The target was a VapC family toxin of a type II toxin-antitoxin system, from the Terrabacteria group: MRACVAGSGFAELADELVAPPLMWSESRSTLHRLAVARKLSHALALAAHERLLSAPVAARSPRRLGTEAWQIADECGWGRTYDAEYLALARLLGCRLVTVDGRLRRGADRLGLVVTPAEL

The starting binder was a nanobody: QVQLQESGGGLVQAGGSLRLSCAASGTEFGLFMYGWYRQAPGKERELVAGIIGFFVQFYADSVKSRFTISRDNAKNTVYLQMNSLKPEDTAVYYCAAYVLRYTDDDYWGQGTQVTVSS

Co-folded model of the target and the binder:
């Protein structure tokens, strides 16, 4: 079981890919904003959103996700909880974090979480 | 301070292939979404391929099935594989990266020229 935070080549993993609902909300908002700014056609933005919704990643929102994210943000000295939600999911579910994001890797290391290397 | 550097452009005959690279540096934040754009002389810049995370790719109809976007997260690099190139693919190609969350900032490379001769 893994939290999904960007990466490549993970289709052969035996465990389910999971992410907090925030991943979809952030991606949706970015696609919509790019379409409004005409950096992406409306038709192409809709197609990308449909592919996002069908991605092989399951949303998970354990009851304590918000509380855990708040605590992690405090432990890491972060002013916002967005990145902490990914770490919170990994900590609550006991799964490895899949990321190439240096901030998330340092947060995971501080918390003693297992991180899958980015070279896959 | 995020910096994007494209490479791999050049002159190629129609029907040929090129692979563009976009190396990202200067950030420890995750760049969640990348796009490849192109701009031909006298035309508007247009997106040709995009990638969200590591599992969602999308393409403009004009390049579908001929171009493939991918990323190598270990190298913090995004690629555009361009096959079956046509003279109308001639353009300056730009890599763009978008930070999610609380900013609308986008980052752009300087561009790399692709020229397809008949």
């Amino acid at each position: 079981m893994r939290a999904c935070v960007a990466g490549s080549g993970f289709a052969e993993l035996a465990d389910e890919l999971v992410a907090p609902p925030l991943m979809w909300s952030e991606s949706r908002s970015t696609l919509h904003r790019l379409a409004v700014a005409r950096k992406l056609s409306h038709a192409l933005a809709l197609a990308a959103h449909e592919r996002l919704l069908s991605a092989p990643v399951a949303a998970r929102s354990p009851r304590r996700l918000g509380t855990e994210a708040w605590q992690i943000a405090d432990e890491c000295g972060w002013g916002r909880t967005y990145d902490a939600e990914y770490l919170a999911l990994a900590r609550l579910l006991g799964c490895r974090l899949v990321t190439v994001d240096g901030r998330l890797r340092r947060g995971a290391d501080r918390l003693g979480l297992v991180v899958t290397p980015a070279e896959l | 301070q995020v910096q994007l550097q494209e490479s791999g452009g050049g002159l190629v005959q129609a029907g040929g292939s090129l692979r563009l690279s976009c190396a990202a540096s200067g950030t420890e934040f995750g760049l969640f979404m990348y796009g490849w754009y192109r701009q031909a002389p006298g035309k508007e810049r247009e997106l040709v391929a995009g990638i969200i995370g590591f599992f969602v790719q999308f393409y403009a109809d004009s390049v579908k099935s001929r171009f493939t976007i991918s990323r190598d997260n270990a190298k913090n690099t995004v690629y555009l594989q361009m096959n079956s190139l046509k003279p109308e693919d001639t353009a300056v190609y730009y890599c763009a990266a978008y930070v999610l969350r609380y900013t609308d900032d986008d980052y752009w490379g300087q561009g790399t020229q692709v020229t397809v001769s008949s």

The site included a helical face running from target Met23 to Leu52, rich in leucines and dotted with charges, and a more polar patch from Val100 to Arg106. Numbering is sequential along each chain rather than by antibody convention. All structures and outcomes here were computed, and none was measured in an experiment.

The first candidate combined Glu28Val, Ile52Asn, Phe54Tyr and Tyr98Pro, and predicted binding was much weaker. Binder Ile52 and Tyr98 had rested against target Leu31 and Leu34, respectively. A polar asparagine and a backbone-constraining proline plausibly suited these leucines poorly, but the variant could not be placed reliably.

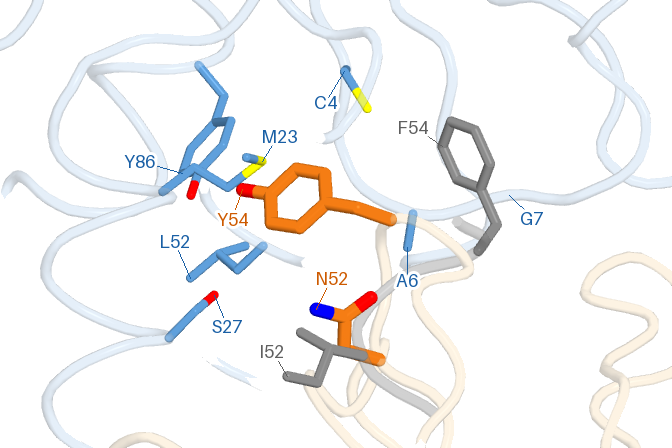
Phe54Tyr and Ile52Asn are overlaid on the earlier pose near target Gly7, Met23 and Ser27, with old side chains gray, new ones orange and target residues blue. Throughout, dashed lines are the polar contacts of just the one model drawn; the text counts only contacts that most of the models share.

Tyr102Asp, in CDR3, left predicted binding about the same. The tyrosine's contact with target Arg80 disappeared, as did the salt bridge from binder Asp104 to target Arg33, suggesting that neither was essential.

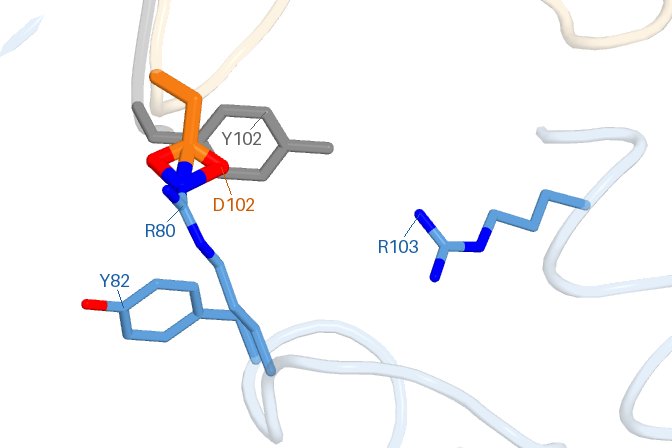
Tyr102Asp is shown with target Arg80, Tyr82 and Arg103.

Met33Val with Tyr59Val weakened predicted binding. The methionine had reached target Leu31 and Leu34, whereas the shorter valine met Thr30. Binder position 59 only grazed the target either way, so lost hydrophobic contact at 33 was a plausible, though unisolated, cause.

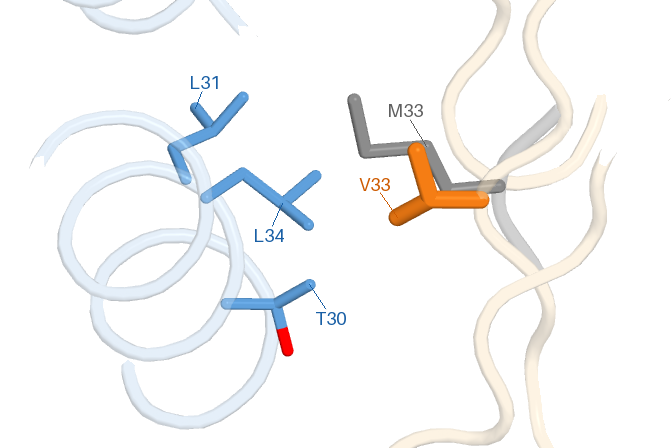
Met33Val is shown with target Thr30, Leu31 and Leu34.

Phe29Asp, in CDR1, made predicted binding much stronger. The phenylalanine had only brushed the polar patch. With the binder repositioned, aspartate formed a salt bridge to target Arg106, lay against Arg103 and hydrogen-bonded to its backbone. These gains apparently outweighed the nearby negative charge of target Asp101. This became the best design so far.

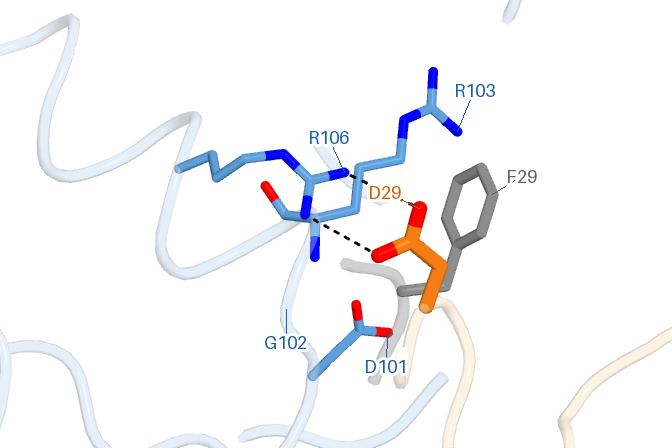
Phe29Asp is shown with target Asp101, Arg103 and Arg106.

With Phe54Thr and Leu100Thr added, predicted binding was weaker. Binder Phe54 had covered target Val98, Thr99 and Val100, but threonine kept only Val100. Binder position 100 retained target Thr30 and lost Glu26. New hydrogen bonds from binder Tyr102 apparently did not compensate.

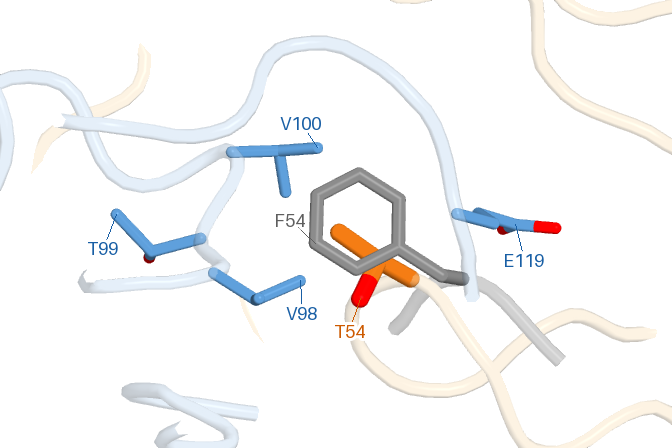
Phe54Thr is shown with target Val98, Thr99 and Val100.

Pairing Gly30Lys with Leu31Val also weakened predicted binding. Lysine touched target Asp101 but lacked glycine's backbone hydrogen bond to it, while binder position 31 exchanged contact with target Val100 for a backbone hydrogen bond to Ser8. Binder Asp29 lost its salt bridge, which may have contributed.

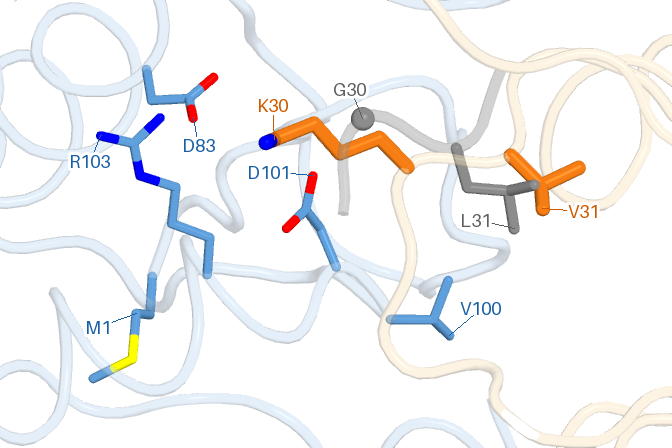
Gly30Lys and Leu31Val are shown with target Val100, Asp101 and Arg103.

Glu28Leu and Phe54Gly together gave stronger predicted binding. Leucine remained at the margin but removed a negative charge near target Asp101. Glycine gave up the ring's contacts, while the backbones of binder Leu31 and Arg101 gained hydrogen bonds to target Asp101 and Thr30, respectively. Reduced repulsion or a freer CDR2 could have helped. Both mutations were carried forward.

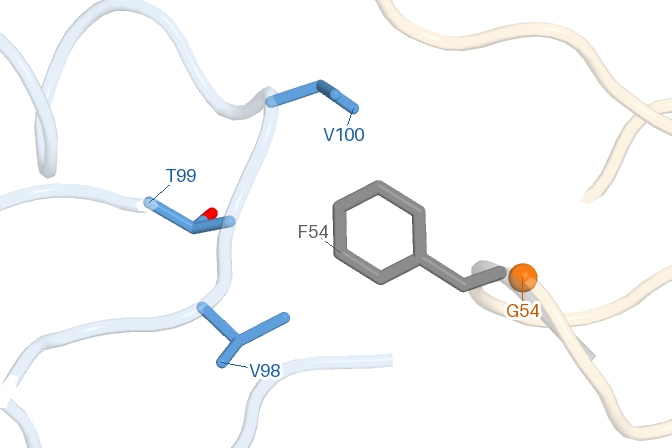
Phe54Gly is shown with target Val98, Thr99 and Val100.

The next candidate carried Thr27Asn, Asp29Glu, Tyr102Asn and Asp106Tyr, and its predicted binding was weaker than that of the best design so far. Glutamate preserved the bridge to target Arg106 but not the hydrogen bond to Arg103. Binder position 102 lost its hold on target Arg33, Leu34, Ala37 and Lys39, and position 106 traded its Lys39 salt bridge for packing. Any of these losses could have mattered.

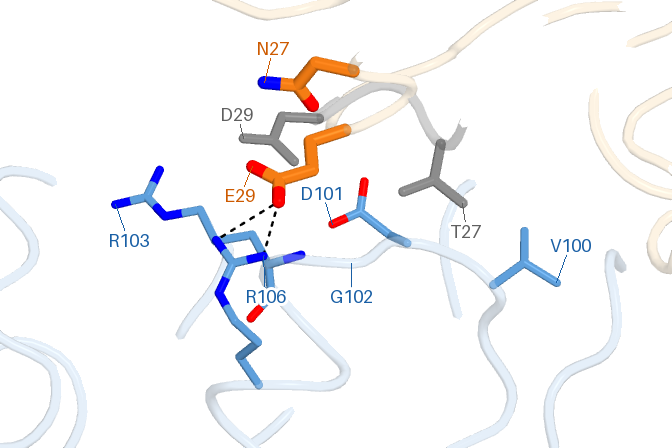
Asp29Glu and Thr27Asn are shown with target Gly102, Arg103 and Arg106.

Leu31Asn plus Met33Leu made predicted binding much weaker. Asparagine hydrogen-bonded to the backbone of target Gly7, replacing the link to Asp101. Although the new leucine reached target Leu31 and Leu34, the binder moved, and its Phe32 left target Ser27, Thr30 and Leu31.

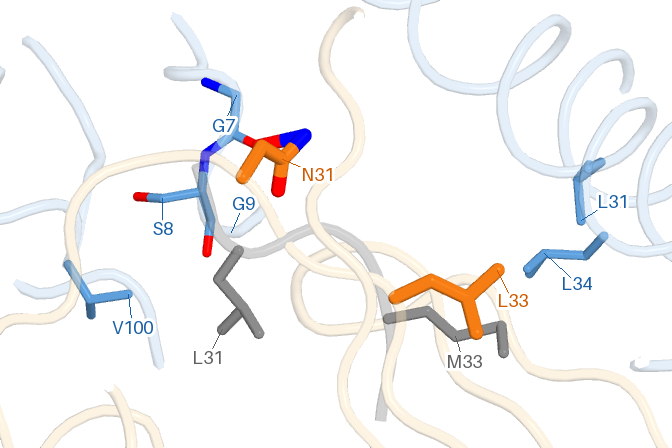
Leu31Asn and Met33Leu are shown with target Gly7, Leu31 and Leu34.

Gly53Leu, Tyr98Phe, Val99Lys and Thr103Val together strengthened predicted binding. Leucine added hydrophobic contact with target Met23, and phenylalanine kept the tyrosine's contacts with target Leu34 and Lys39. Binder positions 99 and 103 made little or no contact. The added packing was an appealing explanation, but no mutation was tested alone. All four entered the best design so far.

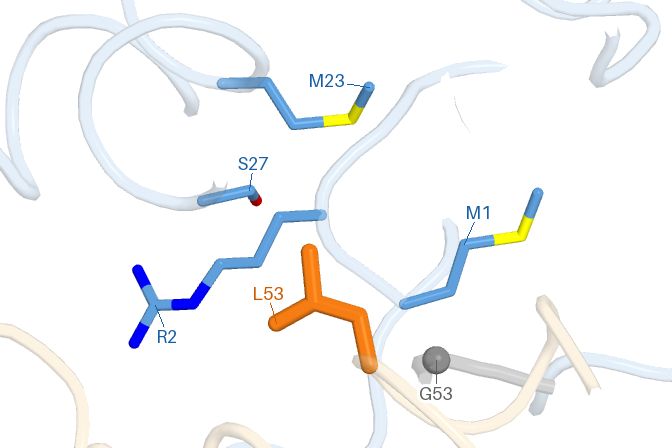
Gly53Leu is shown with target Met1, Met23 and Ser27.

After Leu28Pro, Phe32Leu, Lys99Asn and Asp106Phe, predicted binding was much weaker. Binder Phe32 had spanned target Ser27, Thr30, Leu31 and Leu34, along one side of a helix, whereas leucine found no stable partner. The binder shifted, and its salt bridge to target Lys39 was also lost.

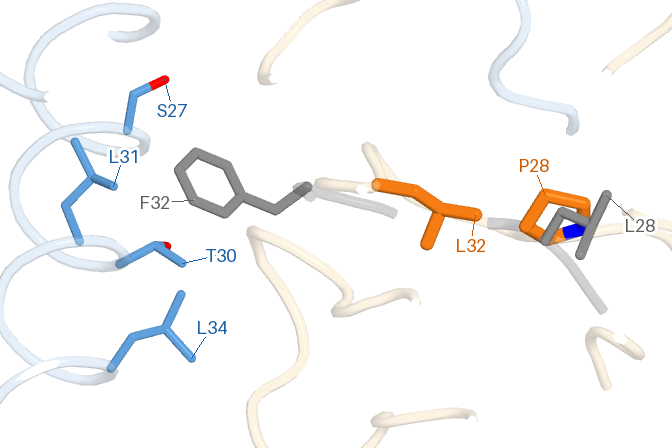
Phe32Leu and Leu28Pro are shown with target Ser27, Thr30, Leu31 and Leu34.

A candidate with Leu28Asp, Phe32Leu, Leu53Ile and Phe58Tyr likewise had much weaker predicted binding. The isoleucine and tyrosine still found hydrophobic partners, but binder position 32 again disengaged. In the altered pose, binder Asp29 lost its bonds to target Arg103 and Arg106.

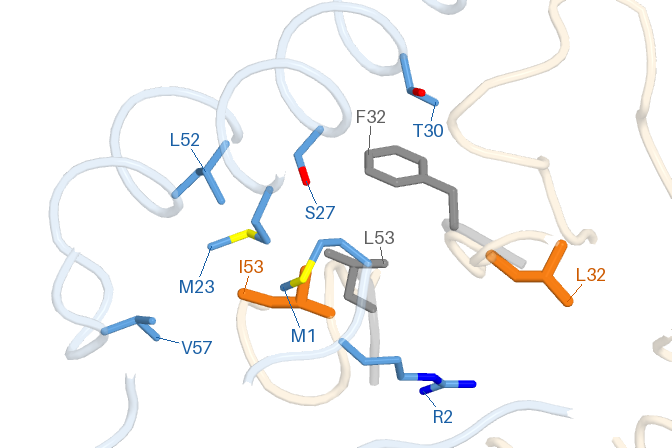
Leu53Ile and Phe32Leu are shown with target Met23, Ser27 and Thr30.

Leu31His alone weakened predicted binding greatly. Leucine had by then only skimmed target Asp101, while histidine hydrogen-bonded to Asp101 and Arg2 and touched Met1 and Tyr86. Yet the binder moved, and its Phe32 lost most of its helix contacts. The new interactions seemed to come at the expense of better ones.

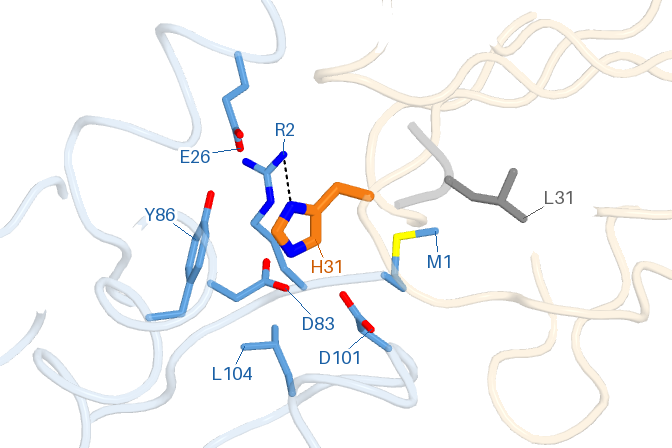
Leu31His is shown with target Met1, Arg2, Tyr86 and Asp101.

Phe55Pro, in CDR2, gave weaker predicted binding. The aromatic ring had nestled against target Met23, Val57 and Leu120, whereas proline kept only a glancing contact with Leu120 and probably constrained the loop.

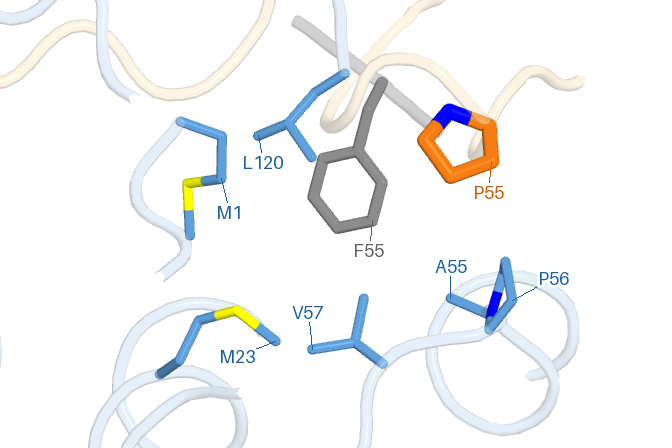
Phe55Pro is shown with target Met23, Val57 and Leu120.

With Phe32Glu and Lys99Tyr, predicted binding became much weaker. Glutamate abandoned the ring's helix contacts and placed a negative charge near target Asp101. A new backbone hydrogen bond from binder Tyr99 to target Arg33 apparently could not offset this.

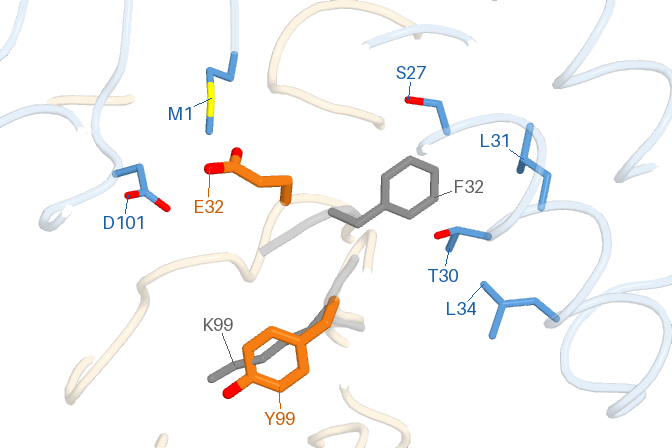
Phe32Glu and Lys99Tyr are shown with target Thr30, Leu31, Leu34 and Asp101.

Leu31Tyr also produced much weaker predicted binding. Tyrosine made no lasting contact, and the binder settled differently, separating its Asp29 from target Arg103. Together with the histidine result, this suggested that binder position 31 influenced the pose despite offering little direct contact.

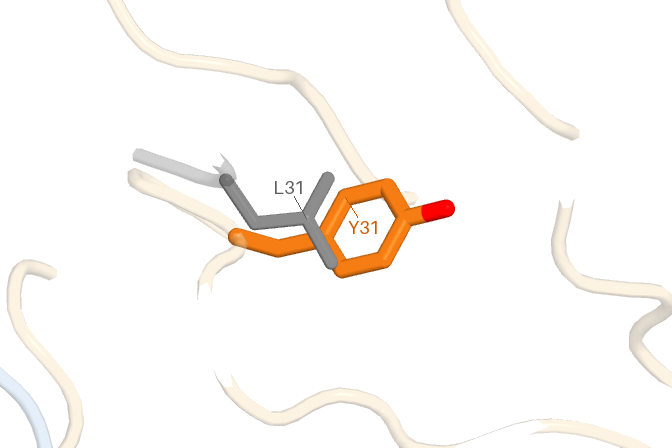
Leu31Tyr is shown with no target residue near enough to draw.

Phe55Ala left predicted binding essentially unchanged and was not kept. Alanine touched target Met1 in place of Met23, Val57 and Leu120. Since the ring appeared dispensable, proline's earlier cost more likely reflected backbone geometry than lost packing.

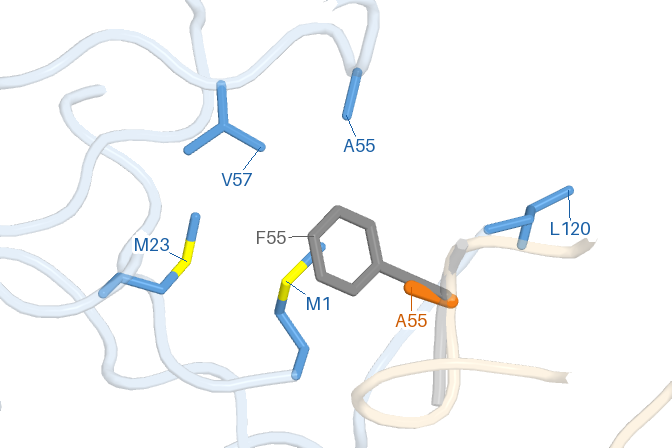
Phe55Ala is shown with target Met1, Met23, Val57 and Leu120.

Combining Phe32Leu, Leu53Val, Leu100Met and Asp104Tyr made predicted binding much weaker. Valine and methionine preserved contacts with target Met23 and Glu26, but binder Leu32 reached only target Thr30. The pose changed, and the salt bridge to target Arg33 disappeared.

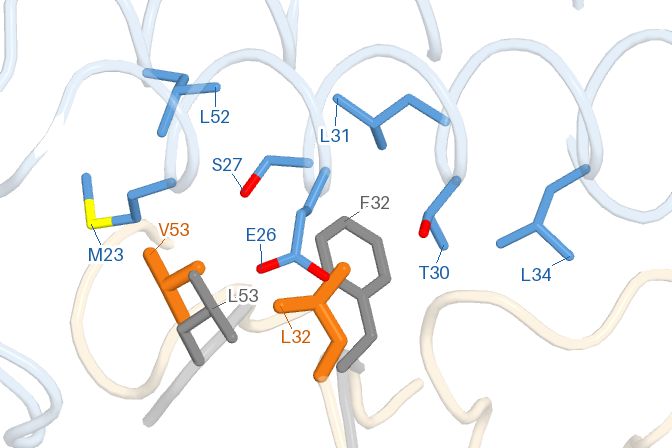
Leu53Val and Phe32Leu are shown with target Met23, Thr30 and Leu34.

Asp104Gly made no appreciable difference to predicted binding and was not adopted. It removed the salt bridge to target Arg33, suggesting that this pair contributed little, as often happens when water competes for surface charges.

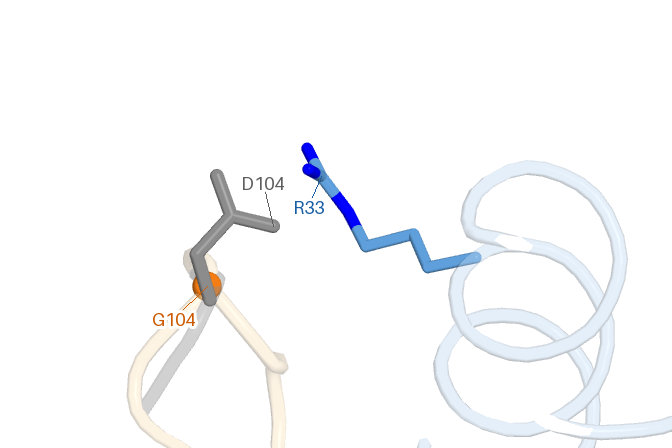
Asp104Gly is shown with target Arg33.

The best design overall carried Glu28Leu, Phe29Asp, Gly53Leu, Phe54Gly, Tyr98Phe, Val99Lys and Thr103Val. Its predicted binding was much stronger than the starting nanobody's, and its interface was modelled with confidence.

Its sequence was: QVQLQESGGGLVQAGGSLRLSCAASGTLDGLFMYGWYRQAPGKERELVAGIILGFVQFYADSVKSRFTISRDNAKNTVYLQMNSLKPEDTAVYYCAAFKLRYVDDDYWGQGTQVTVSS

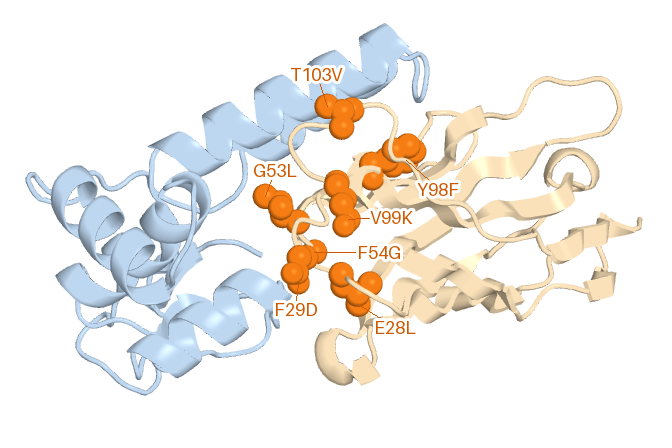
The final complex is shown with the target pale blue, the binder pale orange and side chains that differ from the start as orange spheres.

Taken together, the predictions favored a binder that held both the polar patch and the helical face. The clearest gain came from aspartate at binder position 29, facing target Arg103 and Arg106, beside Gly30 with its backbone bond to target Asp101. On the helix, they favored phenylalanine at binder position 32: every candidate replacing it fared much worse, although each carried other mutations. Hydrophobic side chains at binder positions 33, 52, 53, 58 and 98 covered target Met23 and the leucines, and binder Asp106 paired with target Lys39. None of these was tested individually, nor were the retained Leu28 and Gly54.

The predictions tolerated alanine at binder position 55 and glycine at 104. They disfavored proline at 55, histidine or tyrosine at 31, and, more generally, mutations that gained local contacts while dislodging binder Asp29 or Phe32.